# Side-chain substitutions in a minibinder designed against SdpR

The starting design was a helical minibinder of 71 residues, modelled with its first two helices lying against the transcriptional repressor SdpR.

Target sequence: MRELANVFKALSDETRLRILKLLERGELCVCDIVAAFNIVQPKVSFHLRVLKTAGLLKDRKEGKWMHYRIDDSDLFKRLLVLSVIEKIPENNVQEDRKRLEEFMRNKAQGQAASTCKEKTR

Starting design: DNEEELMKFAIMFLILIADLSSRRKIEIAKEAIEMYREHKKKVEGKPKYKAAIEGLDALVAELEKKLKEAQ

In silico complex, binder last:
């Protein structure tokens, strides 16, 4: 019962729902997620940890930076995440996506210092 | 435990019966039915779970009907 409660607790937060929606298109680095939201990195990292601990995200370390993707290994959690994401209107995350796209464009062009510029391959 | 797993199946089947509108959900439904049938083999001889299995079997029948309609 505690595993089930933890999953629903992890889903009961607007920022975490927006993070899940943003990740539906694929893996993102912590800095990408921070850029999408006007939220300080420690708060973003906290939300990501809550989602990971509930088994909703997988992480991958590349150099000194963490990358996150939706964990689709468990059928029950996969169905819950899919069902929640489908109910989030795209216009609720439109500005998040615009900020992410601008950040990724600027990073590729080298226009501004980026924390993910320092990660190793 | 068996009670938590049967509860997860019930939740999944109810969600899928309510909205089977996407190919991803159709694939999840087929996989969930298969997983349930494997789990059922492990517990169906136990009187404790008889009512839960009967309820889940009814949900599977409804879900299979909806899957046939979706094709």
């Amino acid at each position: 019962m505690r595993e089930l409660a933890n999953v629903f607790k992890a889903l009961s937060d607007e920022t975490r729902l927006r993070i899940l929606k943003l990740l539906e298109r694929g893996e993102l680095c912590v800095c990408d997620i921070v850029a999408a939201f006007n939220i300080v990195q420690p708060k973003v990292s906290f939300h990501l940890r809550v989602l990971k601990t509930a088994g909703l995200l997988k992480d991958r370390k590349e150099g000194k930076w963490m990358h996150y993707r939706i964990d689709d290994s468990d059928l029950f959690k996969r169905l819950l995440v899919l069902s929640v994401i489908e109910k989030i209107p795209e216009n609720n995350v439109q500005e998040d996506r615009k900020r992410l796209e601008e950040f990724m464009r600027n990073k590729a062009q080298g226009q501004a210092a980026s924390t993910c510029k320092e990660k190793t391959r | 435990d068996n009670e938590e797993e049967l509860m997860k199946f019930a939740i999944m089947f109810l969600i899928l019966i309510a909205d089977l509108s996407s190919r991803r959900k159709i694939e999840i439904a087929k996989e969930a039915i298969e997983m349930y049938r494997e789990h059922k083999k492990k517990v169906e001889g136990k009187p404790k779970y008889k009512a839960a299995i009967e309820g889940l079997d009814a949900l599977v029948a409804e879900l299979e009907k909806k899957l046939k309609e979706a094709q």

The binding site was a helical surface centred on target L75, F76, L79 and L82, with target M1, E3 and L4 alongside. The binder met it with the nonpolar M7, I11, M12, I15 and L16 from helix 1, and I28 and M35 from helix 2. At the edges, binder K8, K25 and E31 formed salt bridges with target E3, E86 and R78, respectively.

All structures and outcomes here were computed rather than measured, so every statement about binding is a prediction. Each mutant was made from, and compared with, the best design up to that point, called the working design. Substitutions always refer to the binder.

Mutant 1. The combination E4A, R24K and I28L was disfavored by the calculation. In helix 1, the alanine gave up a hydrogen bond to the backbone of target M1, and binder M7 also lost contact with that residue. In helix 2, the lysine stayed against target L82 and added a hydrogen bond to the backbone of target E24, while the leucine kept target L79 but exchanged L75 for R78. The losses may have outweighed the gains, though no single substitution could be blamed.

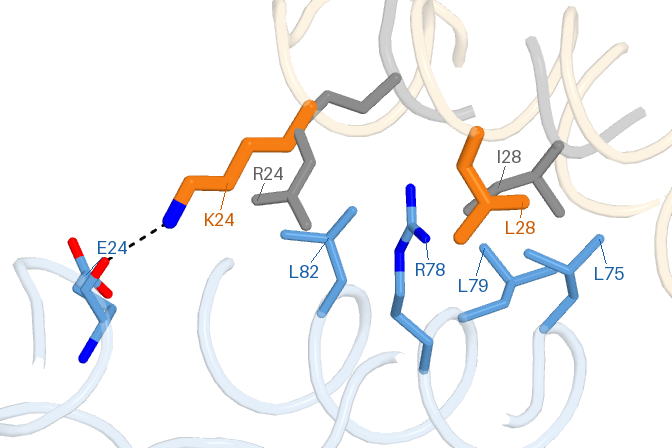
I28L and R24K near target E24, L75, R78, L79 and L82, with old side chains in gray, new ones in orange and target residues in blue. In every panel, a dashed line is a polar contact in that particular model; some don't hold up in repeat predictions, and the text doesn't count them.

Mutant 2. M7I with E54A was predicted to stabilize the complex, and the pair became the working design. Isoleucine rested against target M1 as methionine had, while position 54, in helix 3, made no lasting contact with the target before or after. A less flexible side chain at 7 or a helix-favoring alanine at 54 might have helped, but the contacts did not explain the gain.

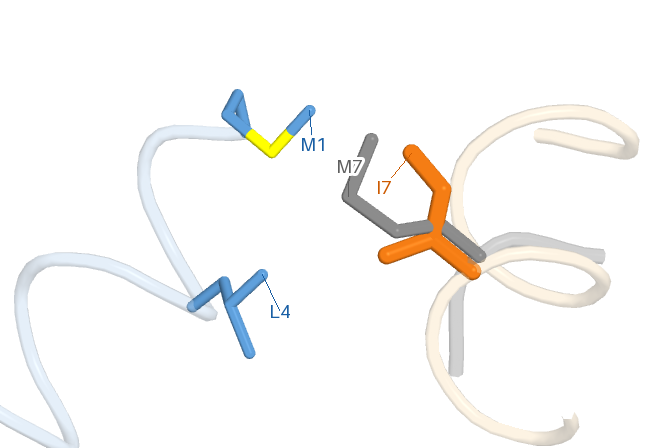
M7I beside target M1 and L4.

Mutant 3. E4K and K25A together scored far below the working design, and the binder could no longer be placed reliably. A lysine at 4 might have been expected to relieve repulsion from target E3. The alanine, however, removed a side chain that had lain along target L79 and L82 and paired with E86. That was a plausible cause, although the two effects were not separated.

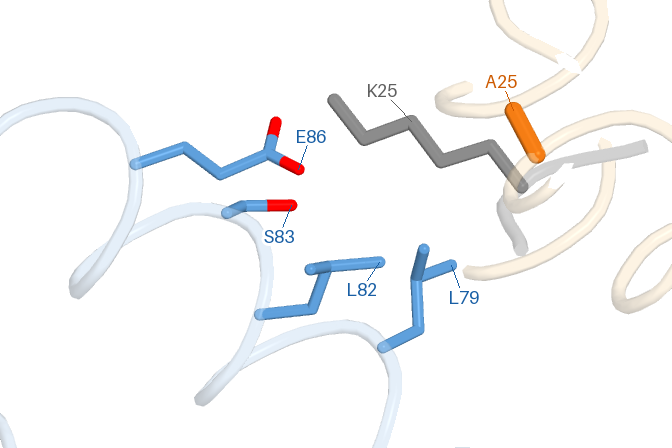
K25A with target L79, L82, S83 and E86.

Mutant 4. I11M alone was predicted to be deleterious. Isoleucine at this helix 1 position had touched target L4 and F76; methionine kept F76 but traded L4 for F8. Both side chains are nonpolar, so the cost probably came from shape or flexibility.

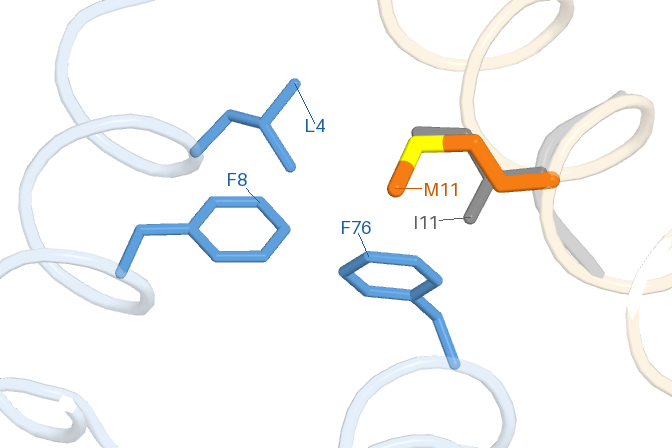
I11M among target L4, F8 and F76.

Mutant 5. I11L, at the same position, was predicted to be neutral and was not retained. Leucine touched target F8 and F76 just as methionine had, so the exchange of partners could not by itself explain mutant 4. The comparison suggested that a compact, branched side chain suited the site better than a long, flexible one.

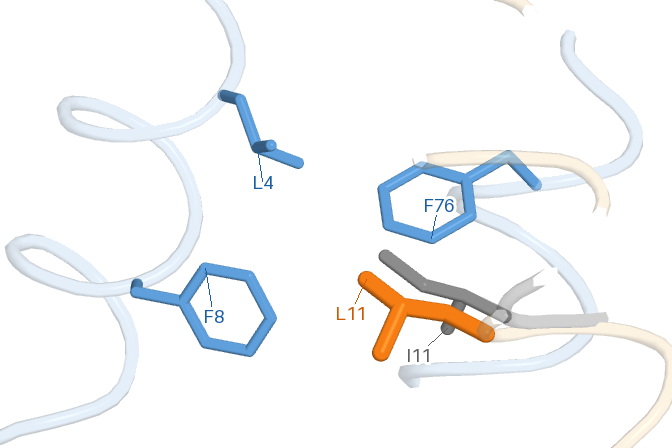
I11L among target L4, F8 and F76.

Mutant 6. The calculation strongly disfavored I15E, R24E and E31I in combination, and it yielded no dependable binding geometry. The original residues had touched target L79, L82 and L75, respectively, and binder E31 had also paired with target R78. Burying a carboxylate is costly, which made the glutamate at 15, facing a leucine, a reasonable but unproven suspect.

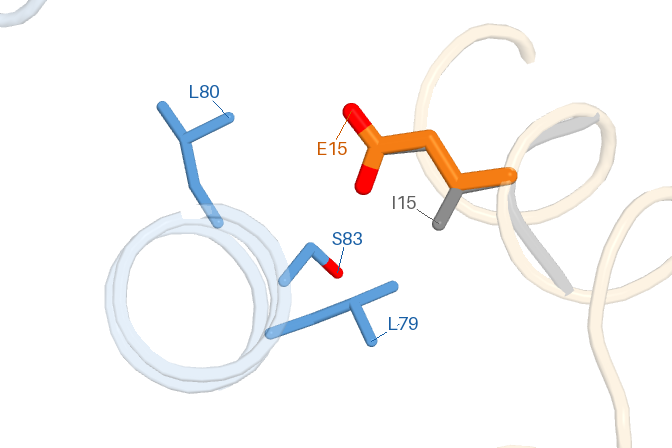
I15E, laid onto the earlier design's pose, with target L79, L80 and S83.

Mutant 7. E4Q, I11M and K25R were together predicted to destabilize the complex severely. The binder's position became uncertain, so no new contacts could be assigned. The substitutions removed a negative charge near target E3, altered the contact with F76 and enlarged the partner of E86. Since I11M alone had carried a smaller penalty, the others probably added to it.

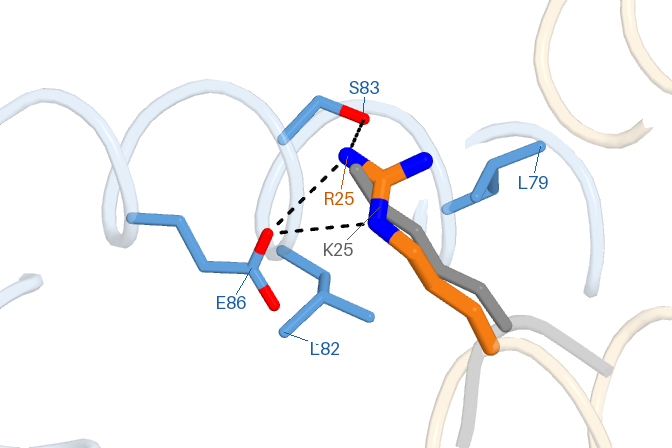
K25R with target L79, L82, S83 and E86.

Mutant 8. K25R by itself scored below the working design. Arginine preserved the salt bridge with target E86 and added a hydrogen bond to S83, but it lost the lysine's packing against target L79 and L82. The hydrocarbon stem of the lysine thus appeared to matter, and keeping the charge was not enough.

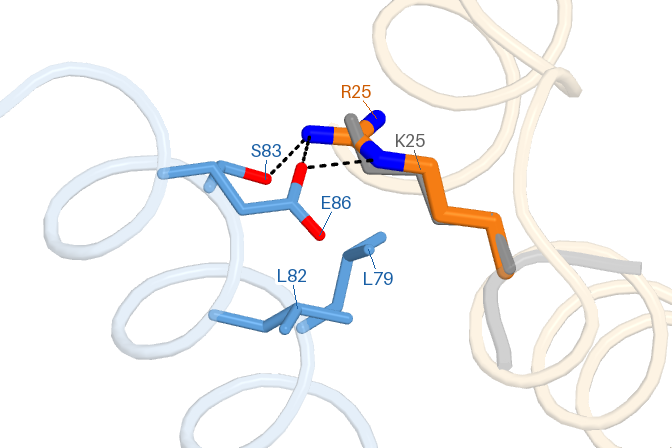
K25R alongside target L79, L82, S83 and E86.

Mutant 9. K8W with D19R was predicted to be highly deleterious, leaving the arrangement of the complex unresolved. Binder K8 had both paired with target E3 and lain against F76, and tryptophan offered a bulky ring with no charge. In the loop after helix 1, arginine replaced an aspartate close to target E86. Any electrostatic benefit there may have been overwhelmed by the change at 8.

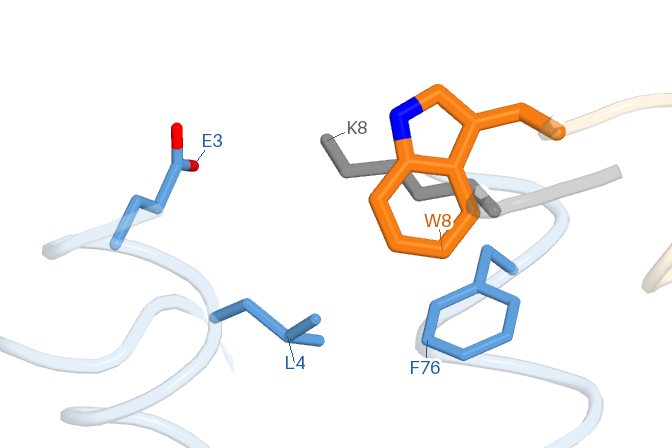
K8W near target E3, L4 and F76.

Mutant 10. L16M combined with K25R fell far below the working design and gave no trustworthy model of the interface. Both original residues had touched target L79. The penalty exceeded that of K25R alone, suggesting that a flexible methionine was a poor replacement for binder L16, at least in this combination.

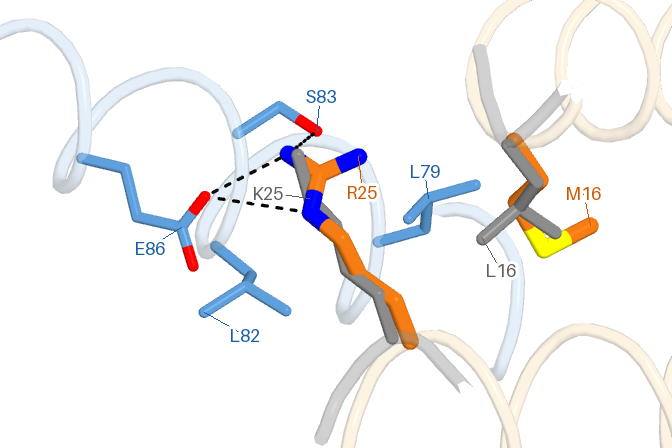
K25R and L16M with target L79, L82, S83 and E86.

Mutant 11. The single substitution R24E was favored by the calculation and entered the working design. Arginine at this helix 2 position had touched only target L82. Glutamate kept that contact, lay against target R78 and formed a salt bridge with it. Binder I28 also gained contact with target R78, while binder E31 lost its bridge to it. Position 24 was apparently the better place for the opposing charge, and R24E was unlikely to have been the main problem in mutant 6.

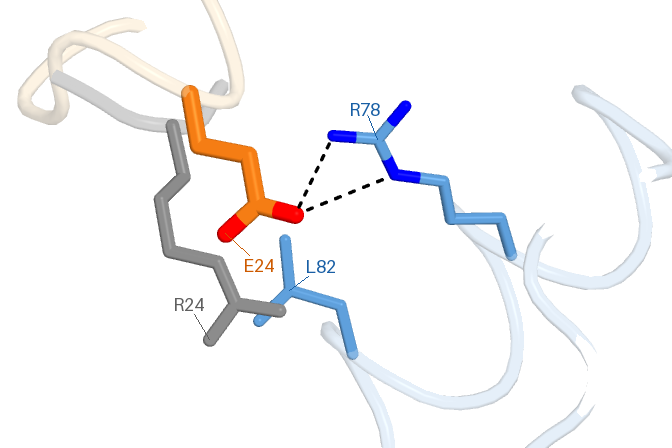
R24E beside target R78 and L82.

Mutant 12. I11Y, M12W and L16W were predicted to destabilize the complex greatly, and no well-defined placement emerged. The three aliphatic residues of helix 1 had between them covered target L75, F76 and L79. Their aromatic replacements were probably too large for surfaces that already fitted closely.

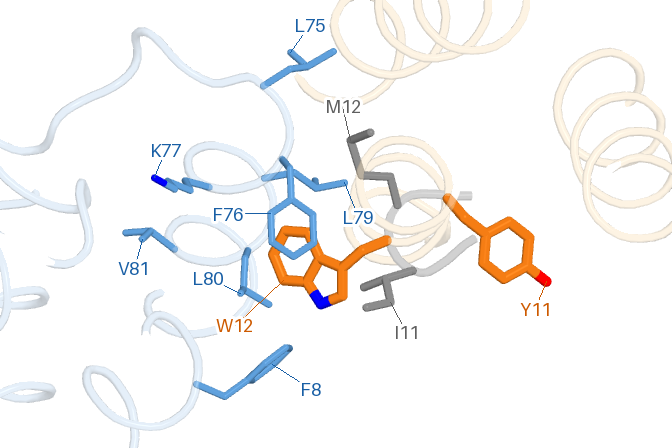
M12W and I11Y, laid onto the earlier design's pose, with target F8, L75, F76, K77, L79, L80 and V81.

Mutant 13. D1L, E31S and M35I were disfavored by the calculation as a group. The leucine lost the aspartate's marginal contact with target M1, and binder E4 no longer rested against that residue. In helix 2, serine and isoleucine both still reached target L75, though these shorter side chains may have covered it less well. The loss could have arisen in either region.

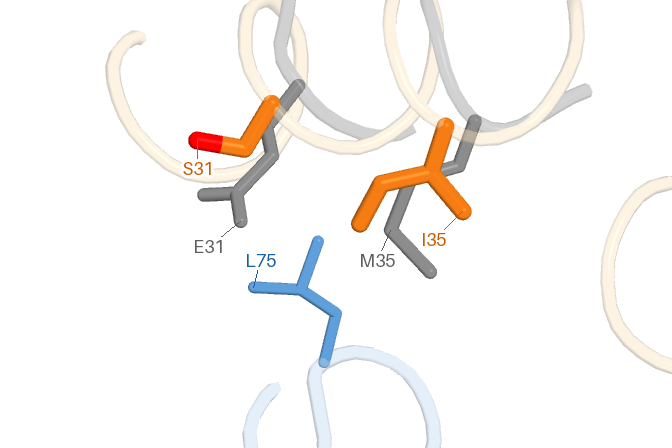
E31S and M35I near target L75.

Mutant 14. E4M paired with K8Y scored far below the working design, with the binding mode left uncertain. Binder E4 had been hydrogen-bonded to the backbone of target M1 and L4, a role that a methionine side chain fills poorly. Tyrosine put a ring where binder K8 had lain against target F76. Either change could have disrupted this end of the interface.

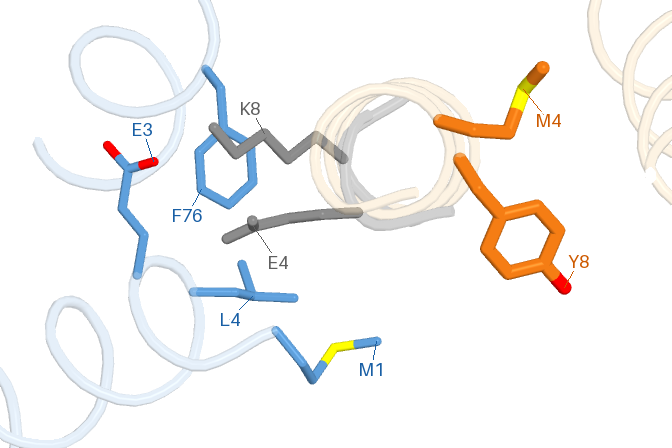
E4M and K8Y, laid onto the earlier design's pose, with target M1, E3, L4 and F76.

Mutant 15. E4A, D19N and E24R were jointly predicted to be deleterious. The first two removed like charges near target E3 and E86, but alanine forfeited the backbone hydrogen bonds and only grazed target M1. The arginine retained target L82 and lost R78, whose salt bridge returned to binder E31. Reversing the favored substitution of mutant 11 probably accounted for at least part of the decline.

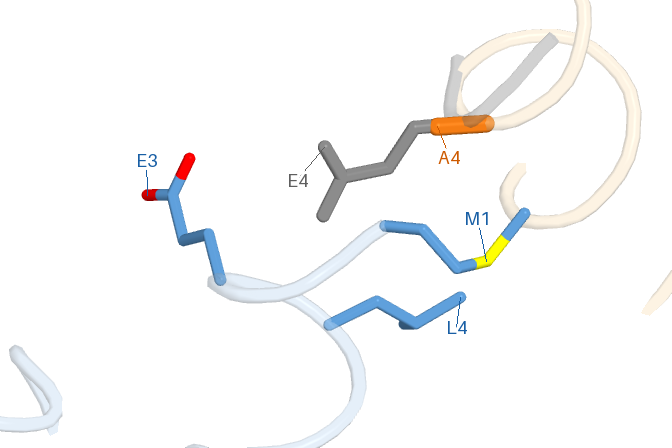
E4A near target M1, E3 and L4.

Mutant 16. L14H, I15L and K41R were predicted to be beneficial, and all three were carried into the working design. Leucine at 15 kept the contact with target L79 and extended it to S83. Positions 14 and 41, in helices 1 and 2, made no persistent target contact in either form. A better fit at 15 was the simplest explanation, but indirect effects of the other two could not be excluded.

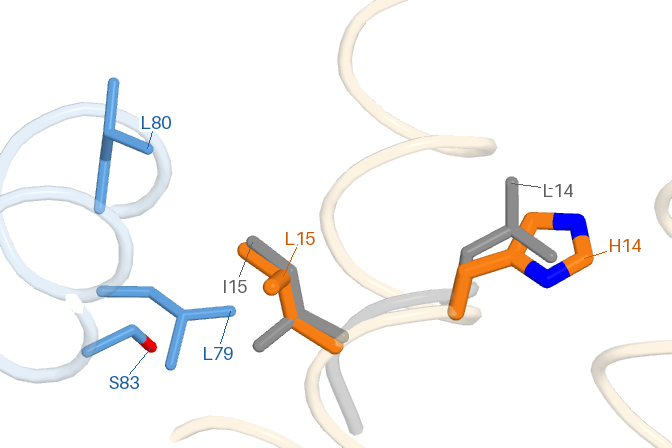
I15L and L14H with target L79, L80 and S83.

Mutant 17. K48E scored level with the working design and was not kept. Neither side chain at this helix 3 position engaged the target, which probably explained why even a charge reversal was tolerated.

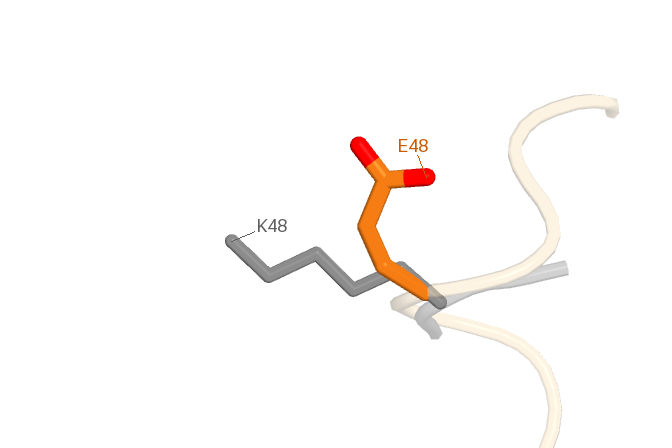
K48E, with no target residue close enough to be drawn.

Mutant 18. K50R was predicted to be neutral, leaving the working design unchanged. This conservative exchange in helix 3 also lay away from the target. Binder I11 lost its contact with target L4 in the model, without an evident penalty.

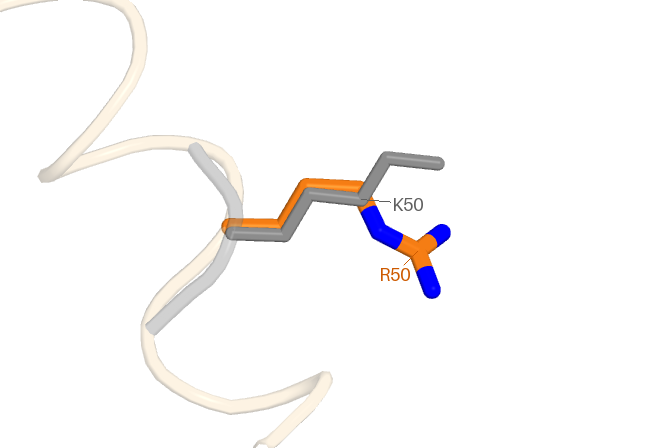
K50R, with no target residue near enough to be shown.

The best design overall was mutant 16, which carried M7I, L14H, I15L, R24E, K41R and E54A. It scored far above the starting design, and its interface was predicted with confidence.

Final design: DNEEELIKFAIMFHLLIADLSSREKIEIAKEAIEMYREHKRKVEGKPKYKAAIAGLDALVAELEKKLKEAQ

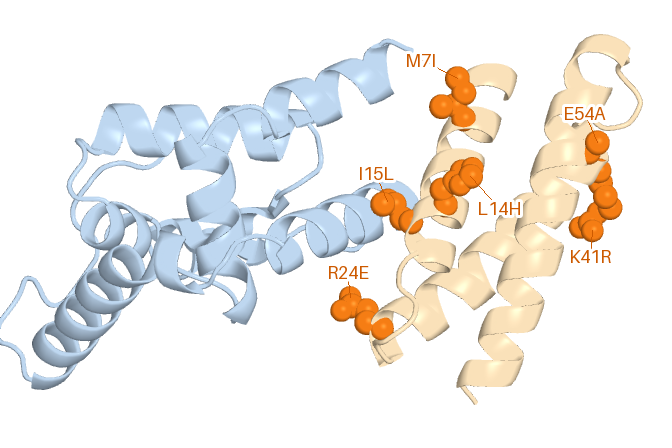
The whole final complex, with the target in pale blue, the binder in pale orange and side chains that differ from the start as orange spheres.

The predictions favored a binder that covered target L75, F76 and L79 with medium-sized nonpolar side chains. Binder position 11 suited isoleucine or leucine better than methionine. The best design completed this core with M12, L15, L16, I28 and M35, and placed I7 against target M1.

At the rim, the calculation favored residues that combined packing with a polar interaction: glutamate at binder position 24 for target R78 and L82, and lysine rather than arginine at 25 for target L82 and E86. Binder K8, against target E3 and F76, and binder E4, bonded to the target's N-terminal backbone, also appeared worth keeping. Every mutant that replaced either was disfavored, although neither was changed alone.

On the more tentative evidence of combined substitutions, the changes to avoid were aromatic rings at binder positions 8, 11, 12 and 16, a charge at 15, and the loss of the long side chain at 25.